The target was a porin from Mitsuokella, and the sequence used may represent just one domain of the protein.

Target sequence: MLNGTAGKLYGGAAYRHFSSAAFTRINDDASSDDANLWSVGAGYKFDRNWDLSGAYAKNTEADTNATAHNIQLNYKGAQKANKGSWGAYTAYRYMGQNVAFAPLYEMFLTDSGMNNVKGWEVGAEYIPFTNVMSKIQYFNGKKLDSDRDAEGLFGQVNFFF

The site lay along the target's C-terminal β-strand and the residues around it. An exposed strand edge offers backbone amides and carbonyls to which another strand can pair, extending the sheet. The starting design was a minibinder of 63 residues.

Starting sequence: DNYELTIQFAIPYLESEDGNPDNDEYLIIFSVVLKDEDGKVLFSLTIRIRIRKGSVTIEIIVN

Here is the predicted structure of the unmutated complex.
């Protein structure tokens, strides 16, 4: 993984290979047997409150639904050490089923069918107490293959102790 | 920190493939997961309620 910062600009690139058994374990919706995941990302910090970022990923071992990208605008950000801190974001997401993103979006994504989708997401995070983080997210979009509506409300609270 | 307790809920909706609204699906998912500092799951509970017209299915998973 490569990462860098130049003033307000930041970015990185990564590559990861998964064998057939390993890829099936982390992405049970995949139609590809294995994965070569390439990703790049970049962002720009306008000031201490506003940040725009984007990322693109591709599984070069898959024939279909093998790419993902997002563009995200962030306002502030929650830090678990800072009681009362919060952040909000809006994003466009495009996520093919053969790109392994599901574990990063919590366990509910694998159970909810919120894979192989494109659409818009809004979310917020808040620290009511040190080491307590709360999040809420709403996604509204469509499945890539069938154009079926797909939407969901997600919420989470983490306690670190 | 030694432990992370996560409480989650989700209310996803998927439009049916056949265009028949009777086959549209709503889920209510509730989850509690306790992990140690290495990310090992020490306890998990998941309740999934699947709702379609004319039917409700409840599934409870404990580890």

None of the binders described here was made or assayed, and all structures and effects on binding are computed predictions.

In the starting model, the binder's first strand ran antiparallel to the target's last. Binder residues Y3, L5, I7, F9, I11, Y13 and E15 formed backbone hydrogen bonds with target residues F161, F159, V157, G155, L153, E151 and D149, respectively. Side chains alternate along a strand, so the intervening residues worked on the other face, where binder E4, T6 and Q8 hydrogen-bonded with target N158 or Q156. Each trial was made on the best design so far, the baseline, and compared with it.

Trial 1 combined D1S/E15K and left the modelled interface about as good as before. Binder D1 had formed a salt bridge with target K80 and rested against target F160. Serine gave up the bridge and lay against both F160 and F161. At the other end of the strand, lysine removed the close approach of like charges between binder E15 and target D149, preserved the backbone pairing there and added a backbone hydrogen bond to target R148. Relieving a repulsion looks attractive on paper, but the pair brought no net benefit and was not kept.

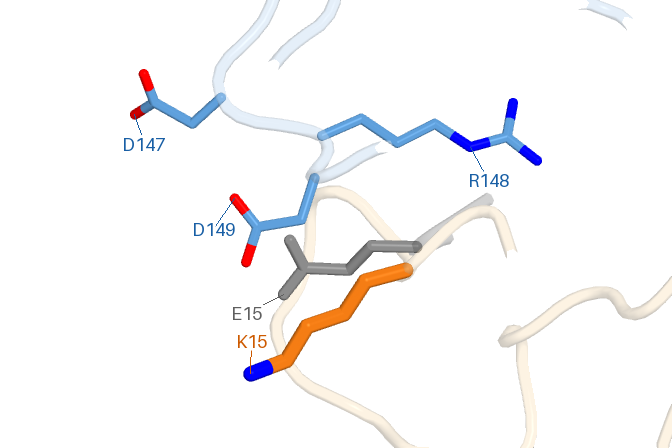
E15K beside target D147, R148 and D149, with the old side chain in gray, the new one in orange and the target's residues in blue. The close-ups each come from a single predicted structure, whose polar contacts are dashed; some don't hold up in repeat predictions, and the text doesn't count them.

With I7V in trial 2, the modelled interface was essentially unchanged. Binder I7 had engaged target V157 through the backbone, and valine did the same. Both residues are hydrophobic, β-branched and comfortable in a strand, which probably explains why removing a carbon mattered so little. The baseline retained isoleucine.

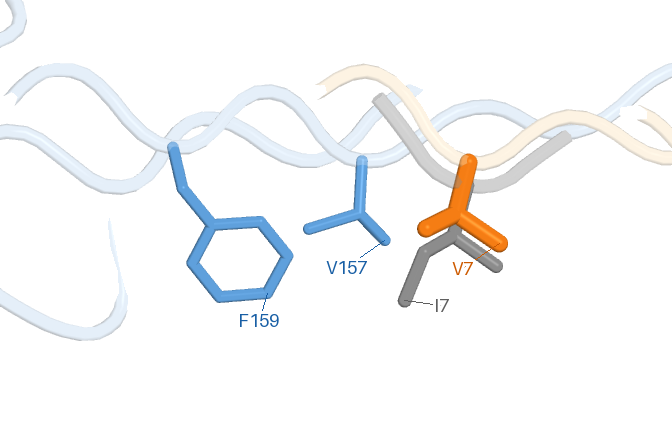
The I7V substitution with target V157 and F159.

Trial 3 placed R48H in the binder's third strand, and the modelled interface neither improved nor deteriorated. Arginine had formed a salt bridge with target D111, whereas the shorter, mostly neutral histidine simply leaned against that aspartate. Either the bridge contributed little or the new contact made up for it. The substitution was dropped.

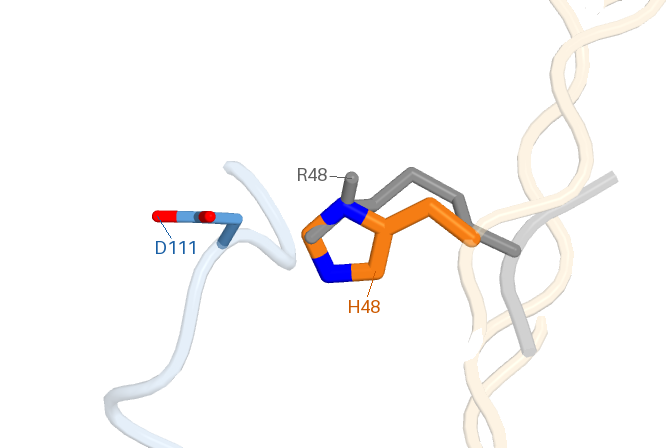
R48H next to target D111.

Q8E/E17P, in trial 4, made no appreciable difference to the quality of the modelled interface. Binder Q8 had lain against target Q156 and hydrogen-bonded to it, while glutamate only grazed G155 and Q156. In the loop after the first strand, binder E17 had rested on target R148, and proline made just glancing contact with S146 and R148. Neither original contact seemed essential in this background, and the starting design remained the baseline.

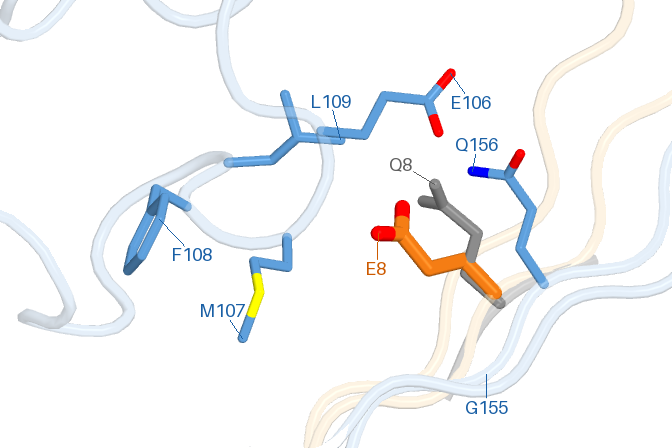
Q8E with target E106, M107, F108, L109, G155 and Q156.

Trial 5 introduced F30M/S31Q into the second strand, and the modelled interface held level. Binder position 30 had no persistent contact with the target as either phenylalanine or methionine. S31 had none either, but the longer glutamine reached target F108. Meanwhile, binder Q8 lost its hydrogen bond to target Q156. The gain and loss may have cancelled, or both may have been minor. Neither substitution was retained.

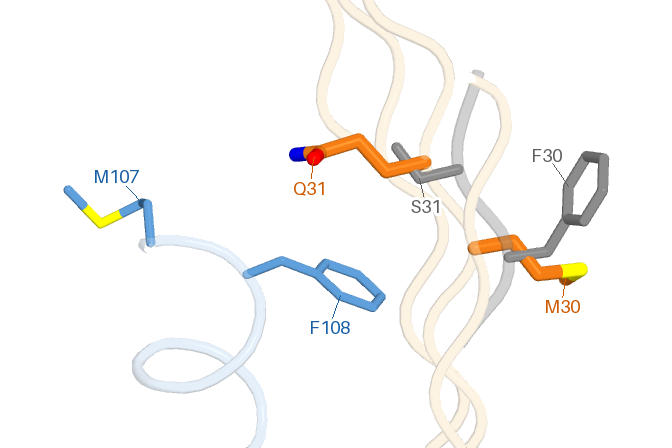
F30M/S31Q shown with target M107 and F108.

After L14G in trial 6, the modelled interface was on a par with the baseline. Binder L14 had sat against target A150, and glycine, lacking a side chain, merely brushed D149 and A150. Nearby, target R148 gained a salt bridge from binder E15 and a backbone hydrogen bond from binder S16. A more flexible backbone may have let the loop compensate for the lost packing. Leucine stayed.

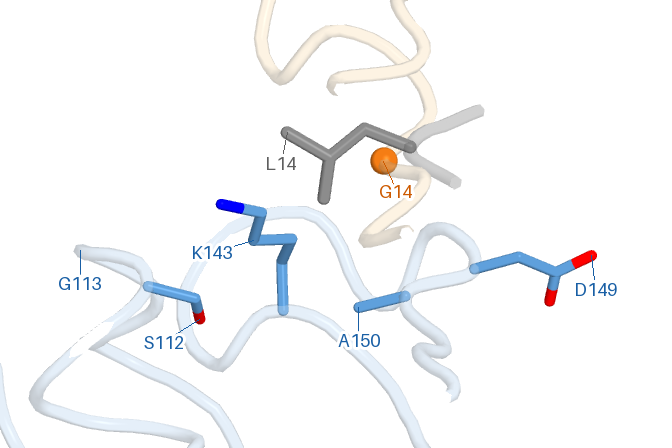
L14G among target S112, G113, K143, D149 and A150.

Trial 7 made D1S alone, and the modelled interface improved. As in trial 1, the binder's first residue exchanged its salt bridge with target K80 for a position against both F160 and F161. A small, neutral side chain may suit that aromatic end of the strand better than a carboxylate. Farther away, binder E15 gained a salt bridge with target R148 and binder E17 a hydrogen bond to target S146, while binder F9 lost touch with target F154.

The comparison with trial 1 suggests that E15K had cancelled the serine's benefit, perhaps because lysine cannot form a salt bridge with R148. The D1S design became the baseline.

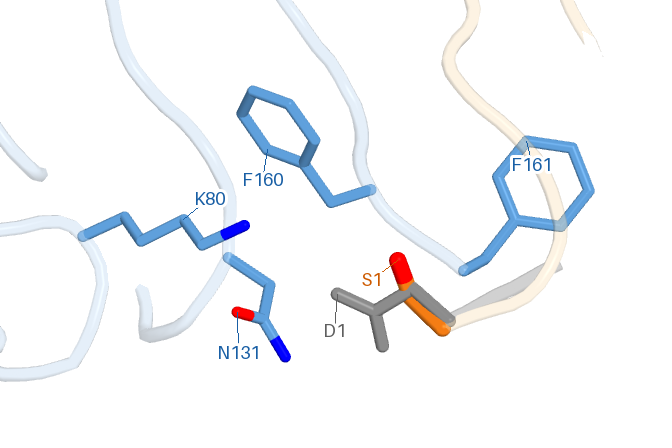
D1S with target K80, N131, F160 and F161.

In trial 8, S16Q/E17T caused the modelled interface to deteriorate. Binder position 16 went from scarcely meeting target R148 to making a backbone hydrogen bond with it. At position 17, threonine lost the glutamate's hydrogen bond to target S146 and only skimmed R148. Removing an acidic side chain near an arginine is a plausible cost, but E17P had been tolerated in trial 4, in a different background, and the two substitutions here were not separated. Both were discarded.

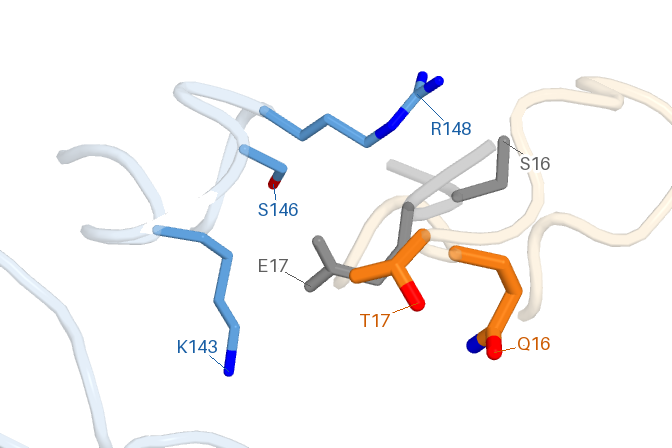
S16Q/E17T near target K143, S146 and R148.

Trial 9, L14E, yielded a modelled interface no better or worse than the baseline. In this background, binder L14 lay against target G113, M114 and A150. Glutamate turned instead to target K143 and formed a salt bridge. At the same time, binder E15 lost its bridge to target R148 and binder E17 its hydrogen bond to target S146, although both found other contacts with R148. The polar interactions seemed to have been redistributed without net gain, and the baseline stood.

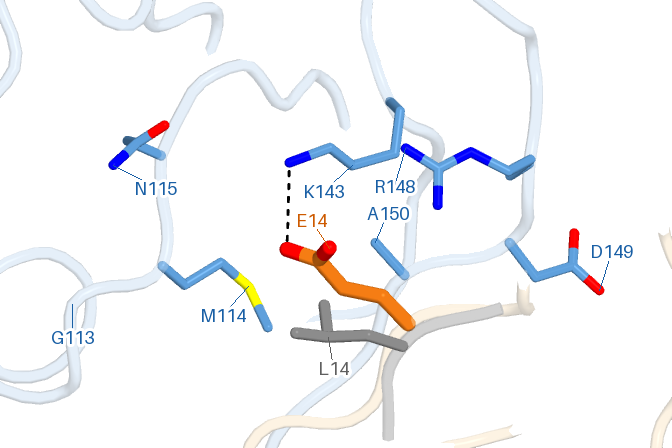
L14E with target G113, M114, N115, K143, R148, D149 and A150.

When trial 10 introduced L5V/I7R, the modelled interface deteriorated sharply. Both binder positions kept their backbone hydrogen bonds, to target F159 and V157, and the side chain at position 5 shifted its packing from F159 to F161. Those modest changes do not explain so large a loss. One possibility is that arginine put a charge on the hydrophobic face formed by V157 and F159, where valine had been acceptable at position 7. The shorter side chain at position 5 could also have contributed. The pair was rejected.

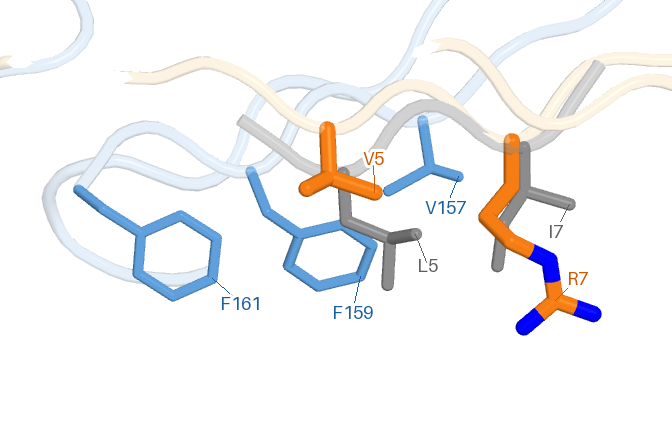
L5V/I7R alongside target V157, F159 and F161.

G19F followed in trial 11, with no real gain or loss for the modelled interface. Binder G19 had hardly reached target R148. Phenylalanine settled against it, and binder S16 added a backbone hydrogen bond to the same residue. Aromatic rings often associate well with arginine, but in a loop that benefit may be offset by losing glycine's conformational freedom. Glycine was kept.

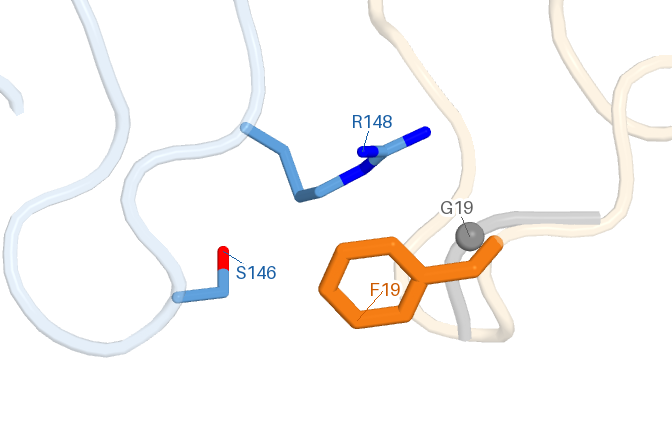
G19F with target S146 and R148.

Trial 12 brought A10L/P12L to the first strand, and the modelled interface improved. Binder A10 had touched target F108 and F154, and leucine kept the F154 contact. Binder P12 had met target S112, whereas leucine reached both S112 and M114. The neighbours adjusted too: binder F9 regained target F154, binder I11 nestled against target L153, and binder L14 moved from target M114 and A150 toward K143. The salt bridge between binder E15 and target R148 was lost.

Proline lacks an amide hydrogen and fits poorly in a regular strand, so replacing it may have eased the pairing while the leucines supplied more hydrophobic surface. Neither substitution was tried alone, so the credit belongs to the pair. Both joined D1S in the baseline.

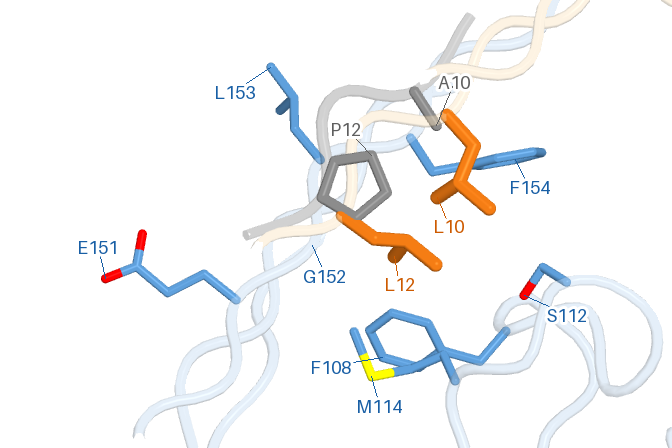
A10L/P12L with target F108, S112, M114, E151, G152, L153 and F154.

Trial 13 repeated L14E on this new baseline, and the modelled interface again came out about even. Binder L14 now lay against target K143 and R148, and glutamate formed salt bridges with both. However, binder E25 lost its own bridge to R148. The binder's carboxylates may have been competing for the same partner, making an additional one worth little. L14E was not carried forward.

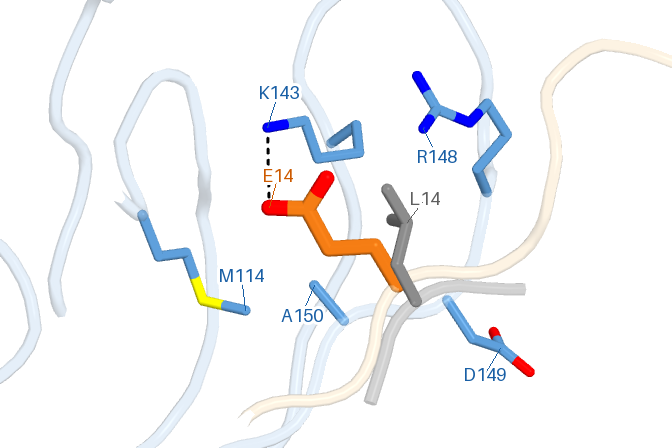
L14E beside target M114, K143, R148, D149 and A150.

With N2Y/F9Q in trial 14, the modelled interface deteriorated severely, and the binder adopted a different pose. Binder N2 had paired with the backbone of target F161. Tyrosine instead lay among target M1, A14, P103, L104 and Y105, hydrogen-bonding to the backbone of G12. Binder F9 had covered target L153, F154 and G155 and paired with the G155 backbone, but glutamine held no lasting contact.

An aromatic ring across from a glycine often stabilizes a sheet by filling the space above it, so losing F9 may have released the strand. The tyrosine might also have favored the other pose, and this trial could not distinguish the two effects. The baseline was retained.

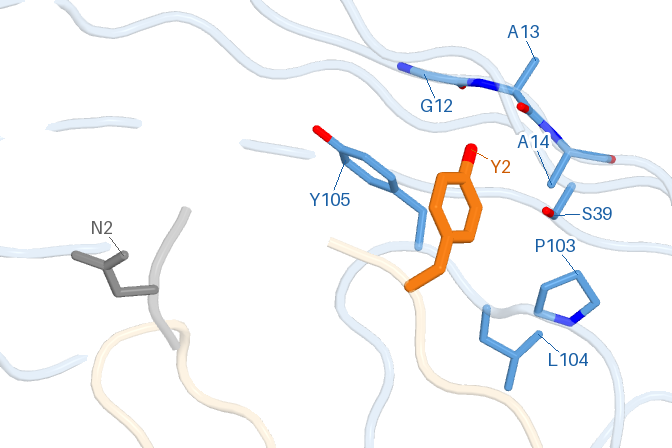
N2Y, with the old binder laid onto the new pose, near target G12, A13, A14, S39, P103, L104 and Y105.

Trial 15 paired Y13L/E17D, and the modelled interface held steady. Leucine at binder position 13 preserved the backbone pairing with target E151, though it lost the tyrosine's packing there. Binder E17 had formed a salt bridge with target R148, while aspartate bridged to K143 and hydrogen-bonded to S146. The loop apparently could use either basic residue as a partner. Neither substitution was adopted.

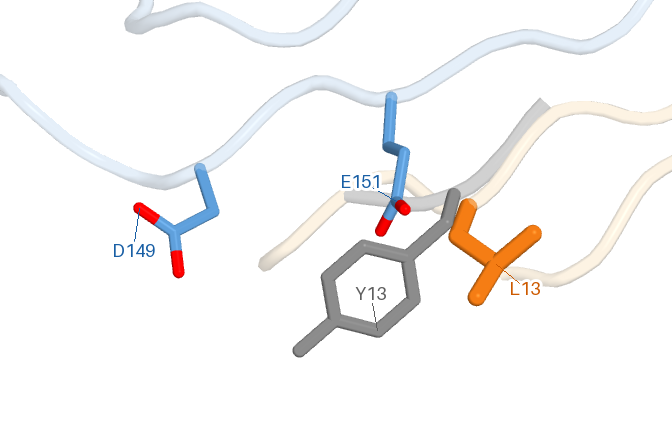
Y13L with target D149 and E151.

In trial 16, L14K/E17R led the modelled interface to deteriorate. Lysine at binder position 14 gave up the leucine's contacts with target K143 and R148 and only brushed G113. Arginine at position 17 left R148 for a salt bridge with target D29. Although binder E15 and D24 picked up bridges to R148, E15 lost its backbone hydrogen bonds to R148 and D149. The added positive charges were probably repelled by this basic patch, fraying the end of the paired strand. The pair was not kept.

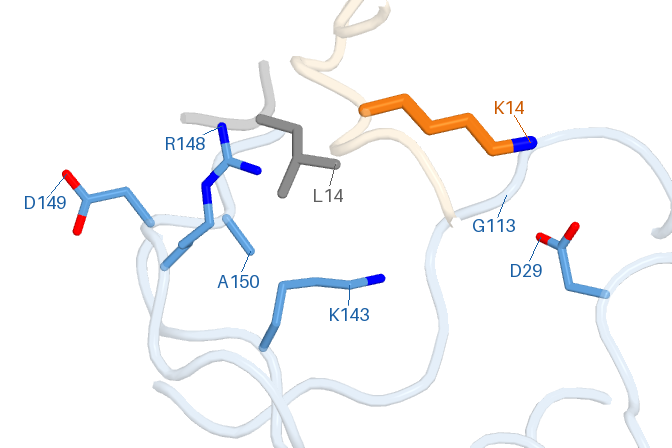
L14K with target D29, G113, K143, R148, D149 and A150.

The best design was therefore the one from trial 12, carrying D1S/A10L/P12L. Its modelled interface was greatly improved over the start and was predicted with confidence.

Final sequence: SNYELTIQFLILYLESEDGNPDNDEYLIIFSVVLKDEDGKVLFSLTIRIRIRKGSVTIEIIVN

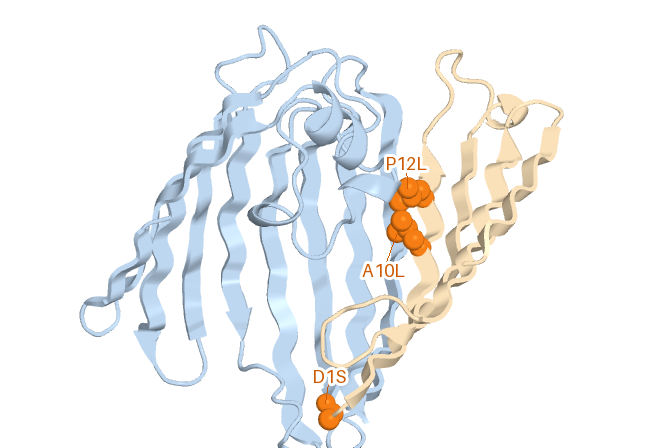
The whole final complex, with the target in pale blue, the binder in pale orange and the D1S/A10L/P12L side chains as orange spheres.

Against this target, the predictions favor a continuous binder strand paired with the target's backbone from F161 to D149. On one face, they favor hydrophobic side chains at binder positions 5, 7, 9 and 11, opposite target F159, V157, G155 and L153, with phenylalanine retained over the glycine. On the other, the best model had polar residues at binder positions 4, 6 and 8 beside target N158 and Q156, followed by leucines at 10 and 12 against target F154, S112 and M114. Serine was preferred to aspartate at binder position 1. Near target K143 and R148, the predictions favor keeping the binder's loop acidic, although extra salt bridges brought no clear gain, and position 14 accepted leucine, glycine or glutamate.

The warnings all come from paired substitutions, so they are less certain for any single position. The predictions argue against placing positive charges opposite the target's basic patch and, most strongly, against changes that put charged or polar side chains on the hydrophobic face of the binder's pairing strand.